# A minibinder against a Thermaceae nucleotidyltransferase

The target was a nucleotidyltransferase protein from Thermaceae, possibly a single domain of it.

Target sequence: MEYPELAPVLEAILKTVPAQKVILFGSRARGEARPESDYDLLVVVPPEYKTMRVWKDLYLAVSKAKRGFSLDLLLATAEDLEKYRDAWATLYPKVLREGRVLYAP

Starting minibinder, 63 residues: MKYKVKAYDFEGLIGEFEIDSLKEISKAQNEQLDKHNISAVMFSVEDEKGNKPLFKYARLRKN

Folding the sequences together gives this model.
Amino acid sequence: MEYPELAPVLEAILKTVPAQKVILFGSRARGEARPESDYDLLVVVPPEYKTMRVWKDLYLAVSKAKRGFSLDLLLATAEDLEKYRDAWATLYPKVLREGRVLYAP
Amino acid sequence: MKYKVKAYDFEGLIGEFEIDSLKEISKAQNEQLDKHNISAVMFSVEDEKGNKPLFKYARLRKN
Repeated sequence: MEYPELAPVLEAILKTVPAQKVILFGSRARGEARPESDYDLLVVVPPEYKTMRVWKDLYLAVSKAKRGFSLDLLLATAEDLEKYRDAWATLYPKVLREGRVLYAP
Repeated sequence: MKYKVKAYDFEGLIGEFEIDSLKEISKAQNEQLDKHNISAVMFSVEDEKGNKPLFKYARLRKN
């Protein structure tokens, strides 16, 4: 596993939502991270899971996962990735260009 | 472009404000974490057209 430190976080995500993908982005994905750098994760879910209730469940589950690092967590749909693929004011083009898929069923 | 931000902890809404760029999100999240002395914060971000390019964007400090 390329990022074994993420295992508790990935487990929490996968137990909570039917993730279509979990994508690492940011400095960790670019190989530019310092030891104290955040991990940036985008969780791709079916559109019916893009709700406040599901988000709260995911947020709580991940908050309980033991980690020695700070985490940025974003919930999105495949439609969001397509809609914003060229929206360079957002994070989505960078996710699509540099992201590393950590999980896909 | 301006983005409306709602910030939440586990109990509910703790702040509302605007930012000029999505690049400010990480800094704004750290400020909310420090201001409220909490270890996790969630943002809901909406643009001027009502789009939610960051539906939910959480920052969680190490534990």

The site on the target included a helix bearing Met52, Trp55 and Tyr59, a loop around Arg67, a strand from Leu71 to Leu75, and a flank around Tyr84. The binder's fourth strand paired with that target strand through backbone hydrogen bonds.

Nothing here was measured, and all structures and outcomes were computed. Each round made substitutions in the parent sequence, the best design up to that point.

## The binder's fourth strand and its surroundings

In round 1, swapping Tyr57 to Gln and Asn63 to Gln into the parent sequence left predicted binding about the same. Binder Tyr57 had packed against target Asp72, Leu74 and Leu91, whereas glutamine reached only Leu74. Binder Asn63 had hydrogen bonded to the target backbone at Ser63 and from Ala65 to Arg67, and glutamine kept only the Ser63 bond. The contacts did not explain why these losses were tolerated. The parent was retained.

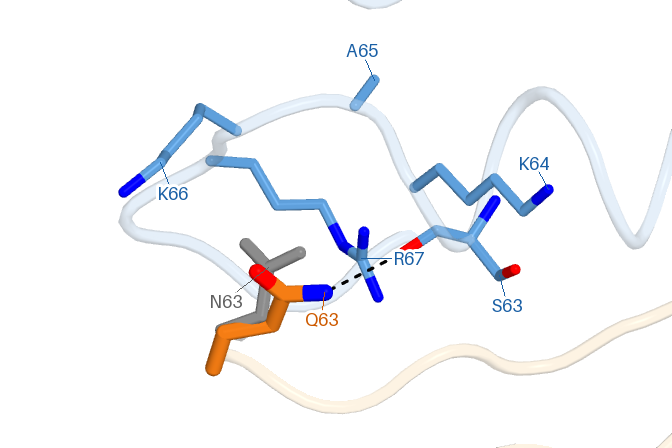
Binder Asn63 to Gln beside target Ser63 to Arg67, with the old side chain gray, the new one orange and target residues blue. In every panel, a dashed line is a polar contact in that particular model; the discussion ignores those that don't recur across predictions.

It was the Ala40 to Leu, Ala58 to Arg variant that round 2 assessed, and its predicted binding was far weaker than the parent's. Both binder alanines had lain against target Tyr59, with Ala58 also touching Trp55 and pairing with the Leu73 backbone. The variant could not be placed reliably on the target, perhaps because one or both larger side chains lacked room. It was dropped.

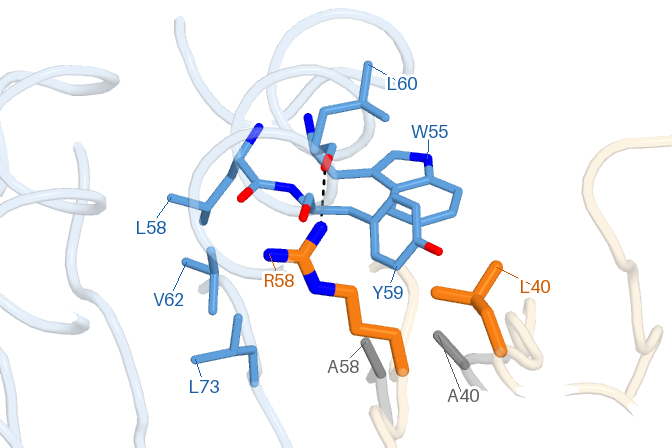
Binder Ala58 to Arg and Ala40 to Leu, with target Trp55, Tyr59 and Leu73.

Round 3, Lys23 to Arg with Pro53 to Asp, was a predicted improvement. Binder position 23 made no consistent contact before or after. Binder Pro53 had packed on target Tyr84 and formed a backbone hydrogen bond to Tyr92, while aspartate only grazed Lys50. Binder Leu54 took up contact with target Tyr84, and binder Met42 reached target Lys56. The contacts offered no clear cause for the gain, and both substitutions were carried forward.

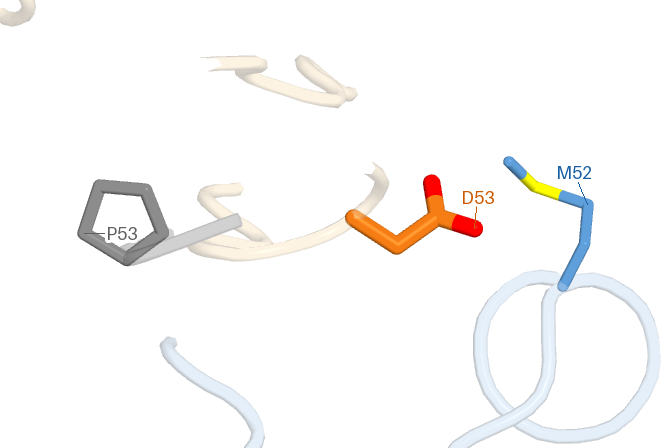
Binder Pro53 to Asp, with the old binder laid onto the new pose and target Met52 drawn.

In round 4, introducing Arg61 to Lys greatly boosted predicted binding. Both binder residues made the same backbone hydrogen bond to target Arg67, so the local contact did not explain the gain. Farther away, binder Phe10 left target Leu60 and Ser63 and settled against Met52, Trp55 and Lys56, a largely nonpolar surface suited to an aromatic ring. This variant became the parent.

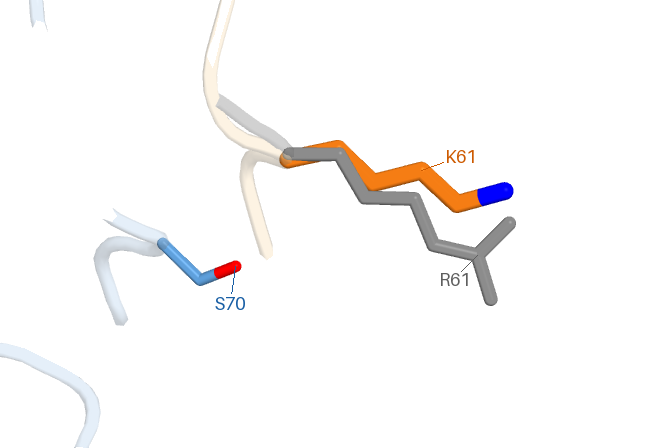
Binder Arg61 to Lys, with target Ser70.

## Where the two strands paired

The Tyr57 to Leu, Asn63 to Gln variant was assessed in round 5, and its predicted binding fell far below the parent's. In this parent, binder Tyr57 hydrogen bonded to target Asp72. Leucine still packed on Asp72 and Leu74 but had no hydroxyl for that bond. Binder Gln63 kept only a backbone pairing with target Arg67, losing asparagine's bonds to Ser63 and Ala65. Either loss could have contributed, and the pair was discarded.

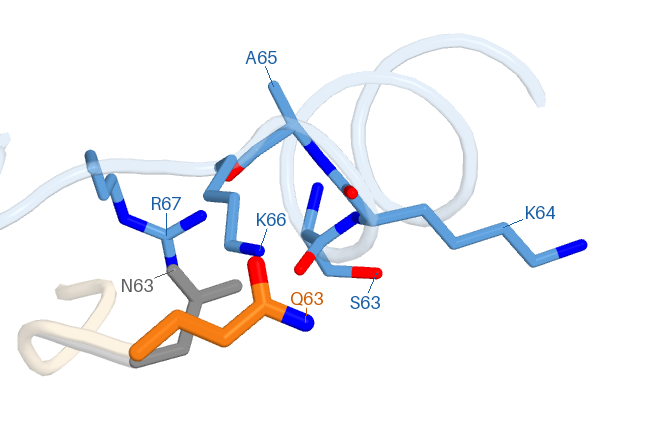
Binder Asn63 to Gln, with the target stretch from Ser63 to Arg67.

Round 6, Ala58 to Tyr alone, was a large predicted setback. Binder Ala58 had sat against target Trp55 and Tyr59 while pairing with Leu73, and with tyrosine no reliable bound arrangement emerged. A bulky ring probably could not fit there while the two strands stayed paired. Alanine was kept.

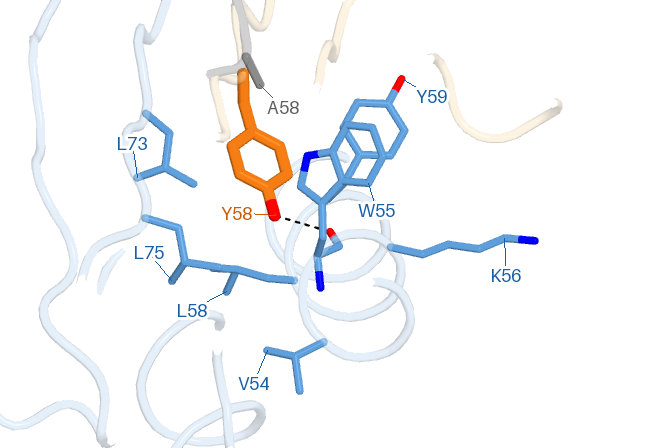
Binder Ala58 to Tyr, among target Trp55, Leu58, Tyr59 and Leu73.

Placed in the parent in round 7, Tyr57 to Val impaired predicted binding. Valine touched target Leu74 but lost both the packing and the hydrogen bond with Asp72, and binder Phe10 slid back toward target Leu60 and Ser63. Tyrosine's reach and hydroxyl therefore seemed useful in this parent, although replacing it had been tolerated in round 1, when it lacked that bond. Valine was not adopted.

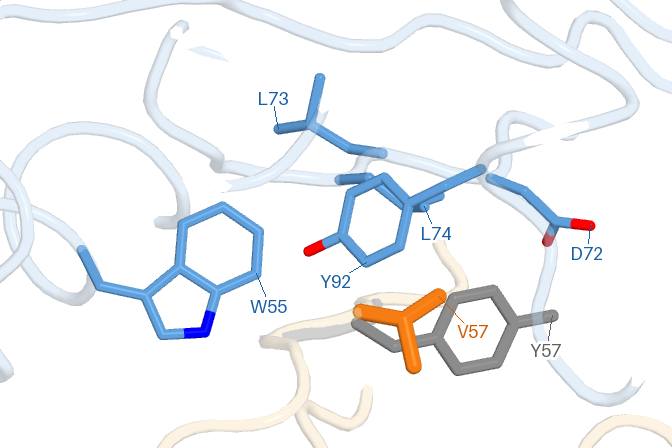
Binder Tyr57 to Val, with target Asp72, Leu74 and Tyr92.

Round 8 assessed the Leu54 to Pro, Lys56 to Asp variant, whose predicted binding was weaker than the parent's. Binder Leu54 had only brushed target Lys50, whereas proline made a backbone hydrogen bond to it and packed on Asp80, Tyr84 and Thr90. Binder Lys56 had rested on target Trp55 and Leu75. Aspartate traded that packing for Lys50 and a backbone pairing with Leu75, and the whole binder shifted. A short, charged side chain may have covered the nonpolar patch poorly. Neither substitution was kept.

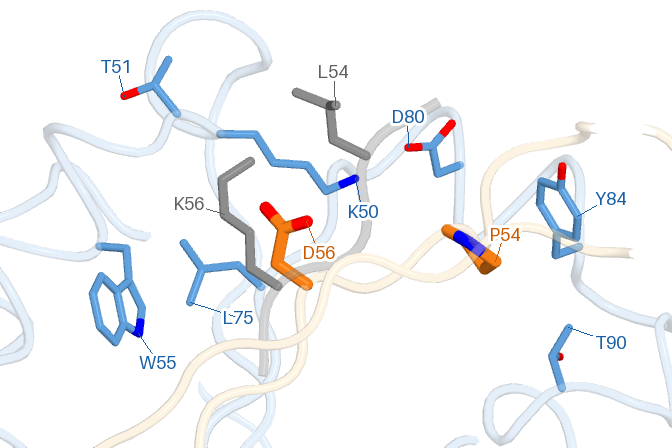
Binder Lys56 to Asp and Leu54 to Pro, with target Lys50, Trp55, Leu75 and Tyr84.

For Leu22 to Phe with Ala58 to Ile, round 9 predicted a large setback. Binder Phe22 added target Ala89 and Thr90 to leucine's contact with Tyr84. Binder Ile58 kept alanine's contacts and also packed on target Leu73, while binder Phe10 lost target Met52. Crowding at position 58 would fit the arginine and tyrosine results, though this pair did not isolate it. The parent stood.

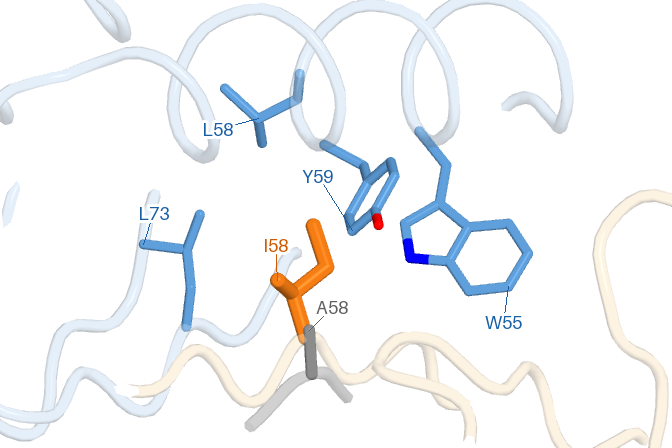
Binder Ala58 to Ile, with target Trp55, Leu58, Tyr59 and Leu73.

## The target helix and the loop beyond it

In round 10, putting Tyr8 to Leu and Asp9 to Glu into the parent weakened predicted binding. Both original binder residues had lightly touched target Met52. Leucine packed against it, while glutamate made no lasting contact. Binder Glu11 gained a salt bridge to target Lys56, and binder Ala40 lost target Trp55. These mixed changes gave no clear explanation, and the variant was dropped.

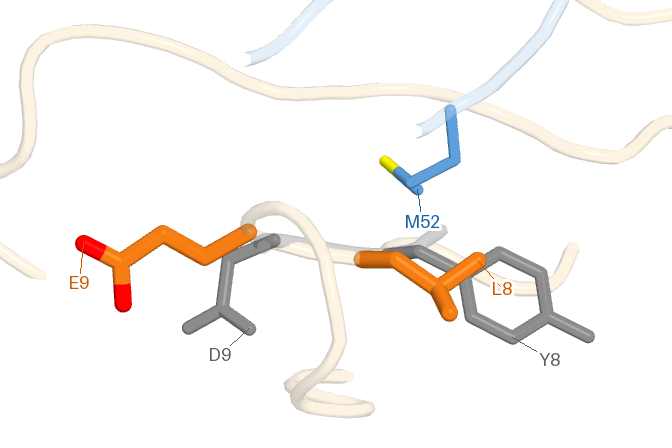
Binder Tyr8 to Leu and Asp9 to Glu, with target Met52.

It was the Phe10 to Met, Asn63 to Tyr variant that round 11 examined, and its predicted binding was much weaker than the parent's. Binder Met10 kept target Trp55, Lys56 and Tyr59 but lost Met52, perhaps covering the helix less well than a ring. Binder Tyr63 packed on target Lys64 and Arg67 and kept the backbone pairing with Arg67, but lost asparagine's other hydrogen bonds. Both substitutions were set aside.

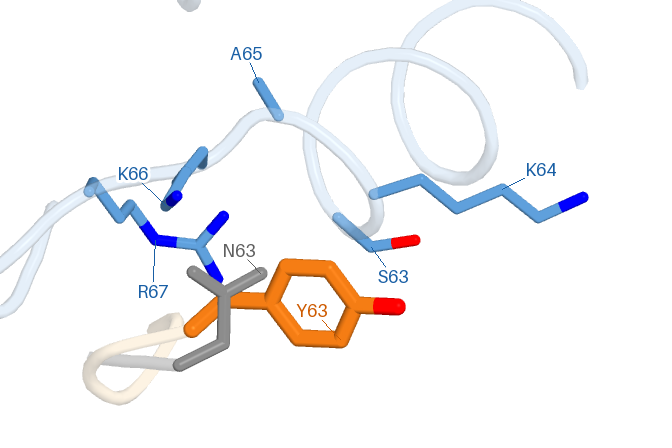
Binder Asn63 to Tyr, beside target Ser63 to Arg67.

## The ends of the binder's fourth strand

Round 12, Asp53 to Phe with Asn63 to Tyr, was predicted to be a neutral change. In this parent, binder Asp53 formed a salt bridge with target Lys83 and a hydrogen bond with Tyr84, but lay near the like-charged Asp80. Phenylalanine exchanged all this for packing on Tyr84 and Ala87. Binder Tyr63 behaved as in round 11, which suggested that Met10 had been costly there, unless Phe53 compensated here. The parent was unchanged.

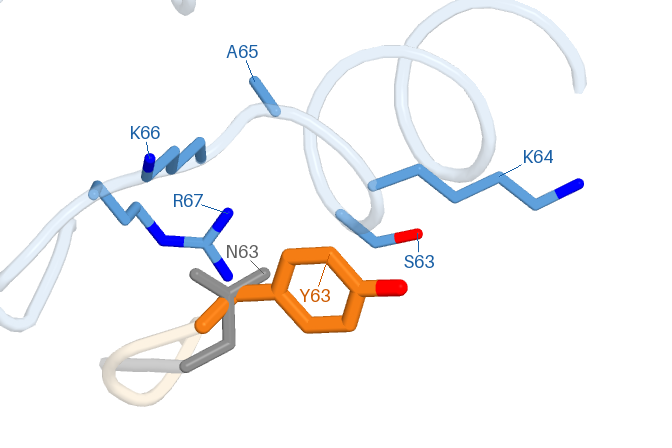
Binder Asn63 to Tyr, with target Lys64, Arg67 and their neighbours.

Swapped into the parent in round 13, Lys56 to Arg and Lys62 to Asp reduced predicted binding. Binder Arg56 kept lysine's packing on target Trp55 and Leu75, adding contact with Lys50 and hydrogen bonds to the Lys50 and Leu75 backbones. Binder Asp62 lay against target Gly68 and Phe69, as lysine had, despite its reversed charge. The contacts did not account for the decline, and the pair was not kept.

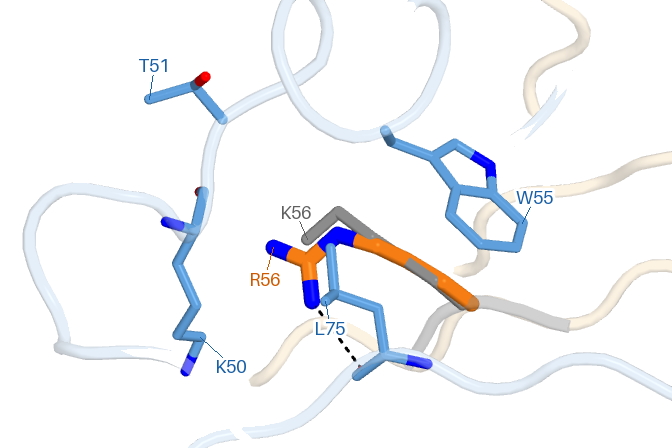
Binder Lys56 to Arg, with target Lys50, Thr51, Trp55 and Leu75.

The variant in round 14 carried Leu22 to Met and Asp53 to Glu, and its modelled binding was weaker than the parent's. Binder Met22 gave up leucine's packing on target Tyr84 and only skimmed Ala89 and Thr90. Binder Glu53 formed salt bridges with both target Lys50 and Lys83, but stayed near Asp80 and lost the hydrogen bond to Tyr84. A looser hold on Tyr84 may have outweighed the added salt bridge. The parent remained.

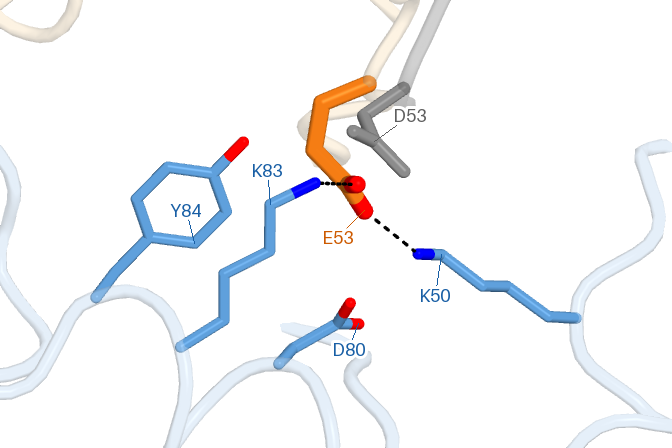
Binder Asp53 to Glu, with target Lys50, Asp80, Lys83 and Tyr84.

The prediction for round 15, Tyr57 to Asn with Lys61 to Leu, was a large setback. Binder Asn57 lost tyrosine's hydrogen bond to target Asp72 and made only glancing contact with Trp55 and Asp72 to Leu74, in keeping with round 7. Binder Leu61 preserved the backbone bond to target Arg67, but position 61 had already mattered without that bond changing, so it could also have contributed. The variant was discarded.

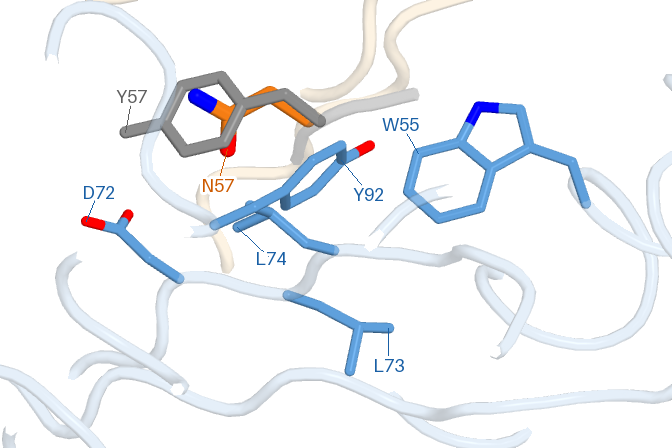
Binder Tyr57 to Asn, with target Trp55, Asp72, Leu73 and Leu74.

In round 16, adding Asp9 to Glu and Lys61 to Tyr lowered predicted binding. Binder Tyr61 kept the backbone bond to target Arg67, and binder Glu9 again lost aspartate's light touch on target Met52. As in round 10, binder Glu11 formed a salt bridge with target Lys56 and binder Ala40 left target Trp55. Binder Phe10 also lost target Met52. Poorer packing on the helix was a possible cause, and neither substitution was retained.

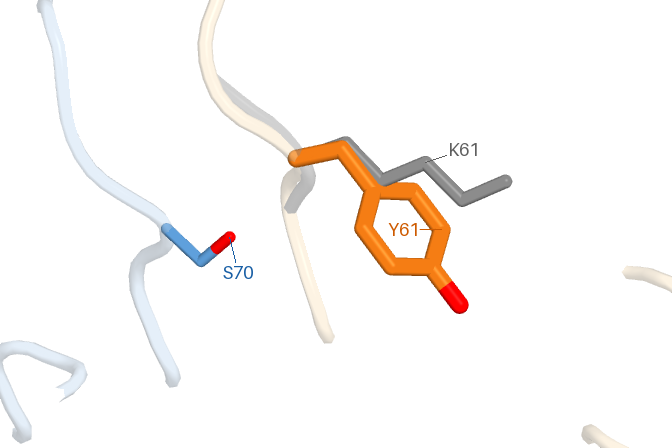
Binder Lys61 to Tyr, with target Ser70.

It was the Val41 to Ile, Lys56 to Pro variant that round 17 assessed, and its predicted binding was stronger than the parent's. Binder Ile41 grazed target Trp55, as valine had. Binder Pro56 kept lysine's packing on target Trp55 and Leu75, and its compact, uncharged ring may have suited that patch or stiffened the strand. Binder Met42 gained target Trp55 as binder Ala40 lost it, and binder Phe55 reached target Tyr92. Neither substitution could be credited alone, and both were carried forward.

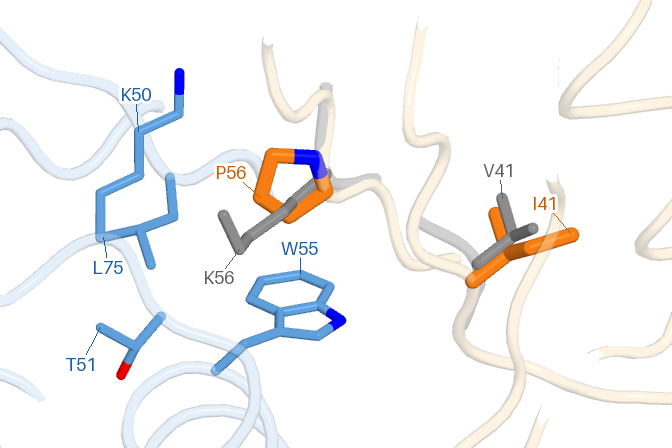
Binder Lys56 to Pro and Val41 to Ile, with target Lys50, Thr51, Trp55 and Leu75.

## The interface as a whole

The best design came from round 17 and carried Lys23 to Arg, Val41 to Ile, Pro53 to Asp, Lys56 to Pro and Arg61 to Lys. Its interface was modelled with confidence, and its predicted binding was far stronger than the starting design's.

Best sequence: MKYKVKAYDFEGLIGEFEIDSLREISKAQNEQLDKHNISAIMFSVEDEKGNKDLFPYARLKKN

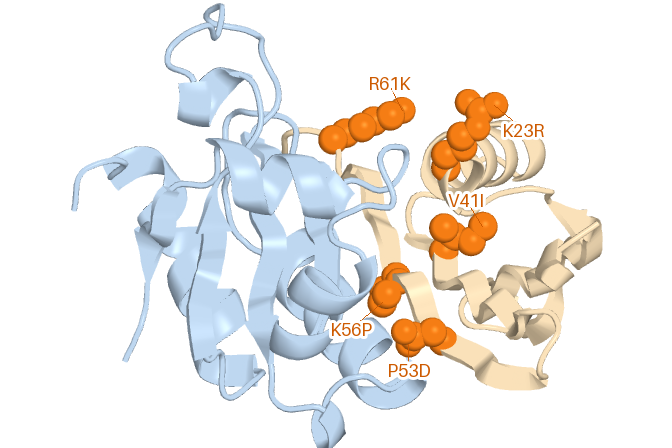
The whole complex, with the target pale blue, the binder pale orange and side chains that differed from the start as orange spheres.

The predictions favored a binder strand paired with the target's, through binder Ala58 to target Leu73 and binder Leu60 to target Leu71. Position 58 was best kept small, since every variant with a larger residue there fared far worse. Around target Met52, Trp55, Tyr59 and Leu75, the preferred design used nonpolar side chains: binder Phe10, Ala40, Met42 and Pro56. Binder position 57 favored tyrosine, which covered target Leu74 and hydrogen bonded to Asp72. Position 61 clearly favored lysine over arginine, for reasons the contacts left open.

At the edges, binder Leu22, Asp53 and Phe55 met target Tyr84, with Asp53 also forming salt bridges to Lys50 and Lys83, while binder Asn63 bonded to the backbone around target Arg67. Positions 53 and 63 appeared more forgiving, as each was replaced in a neutral variant. The predictions argued against bulk at binder position 58, against shortening Tyr57 once it bonded to target Asp72, and against treating an extra contact or salt bridge as a gain in itself.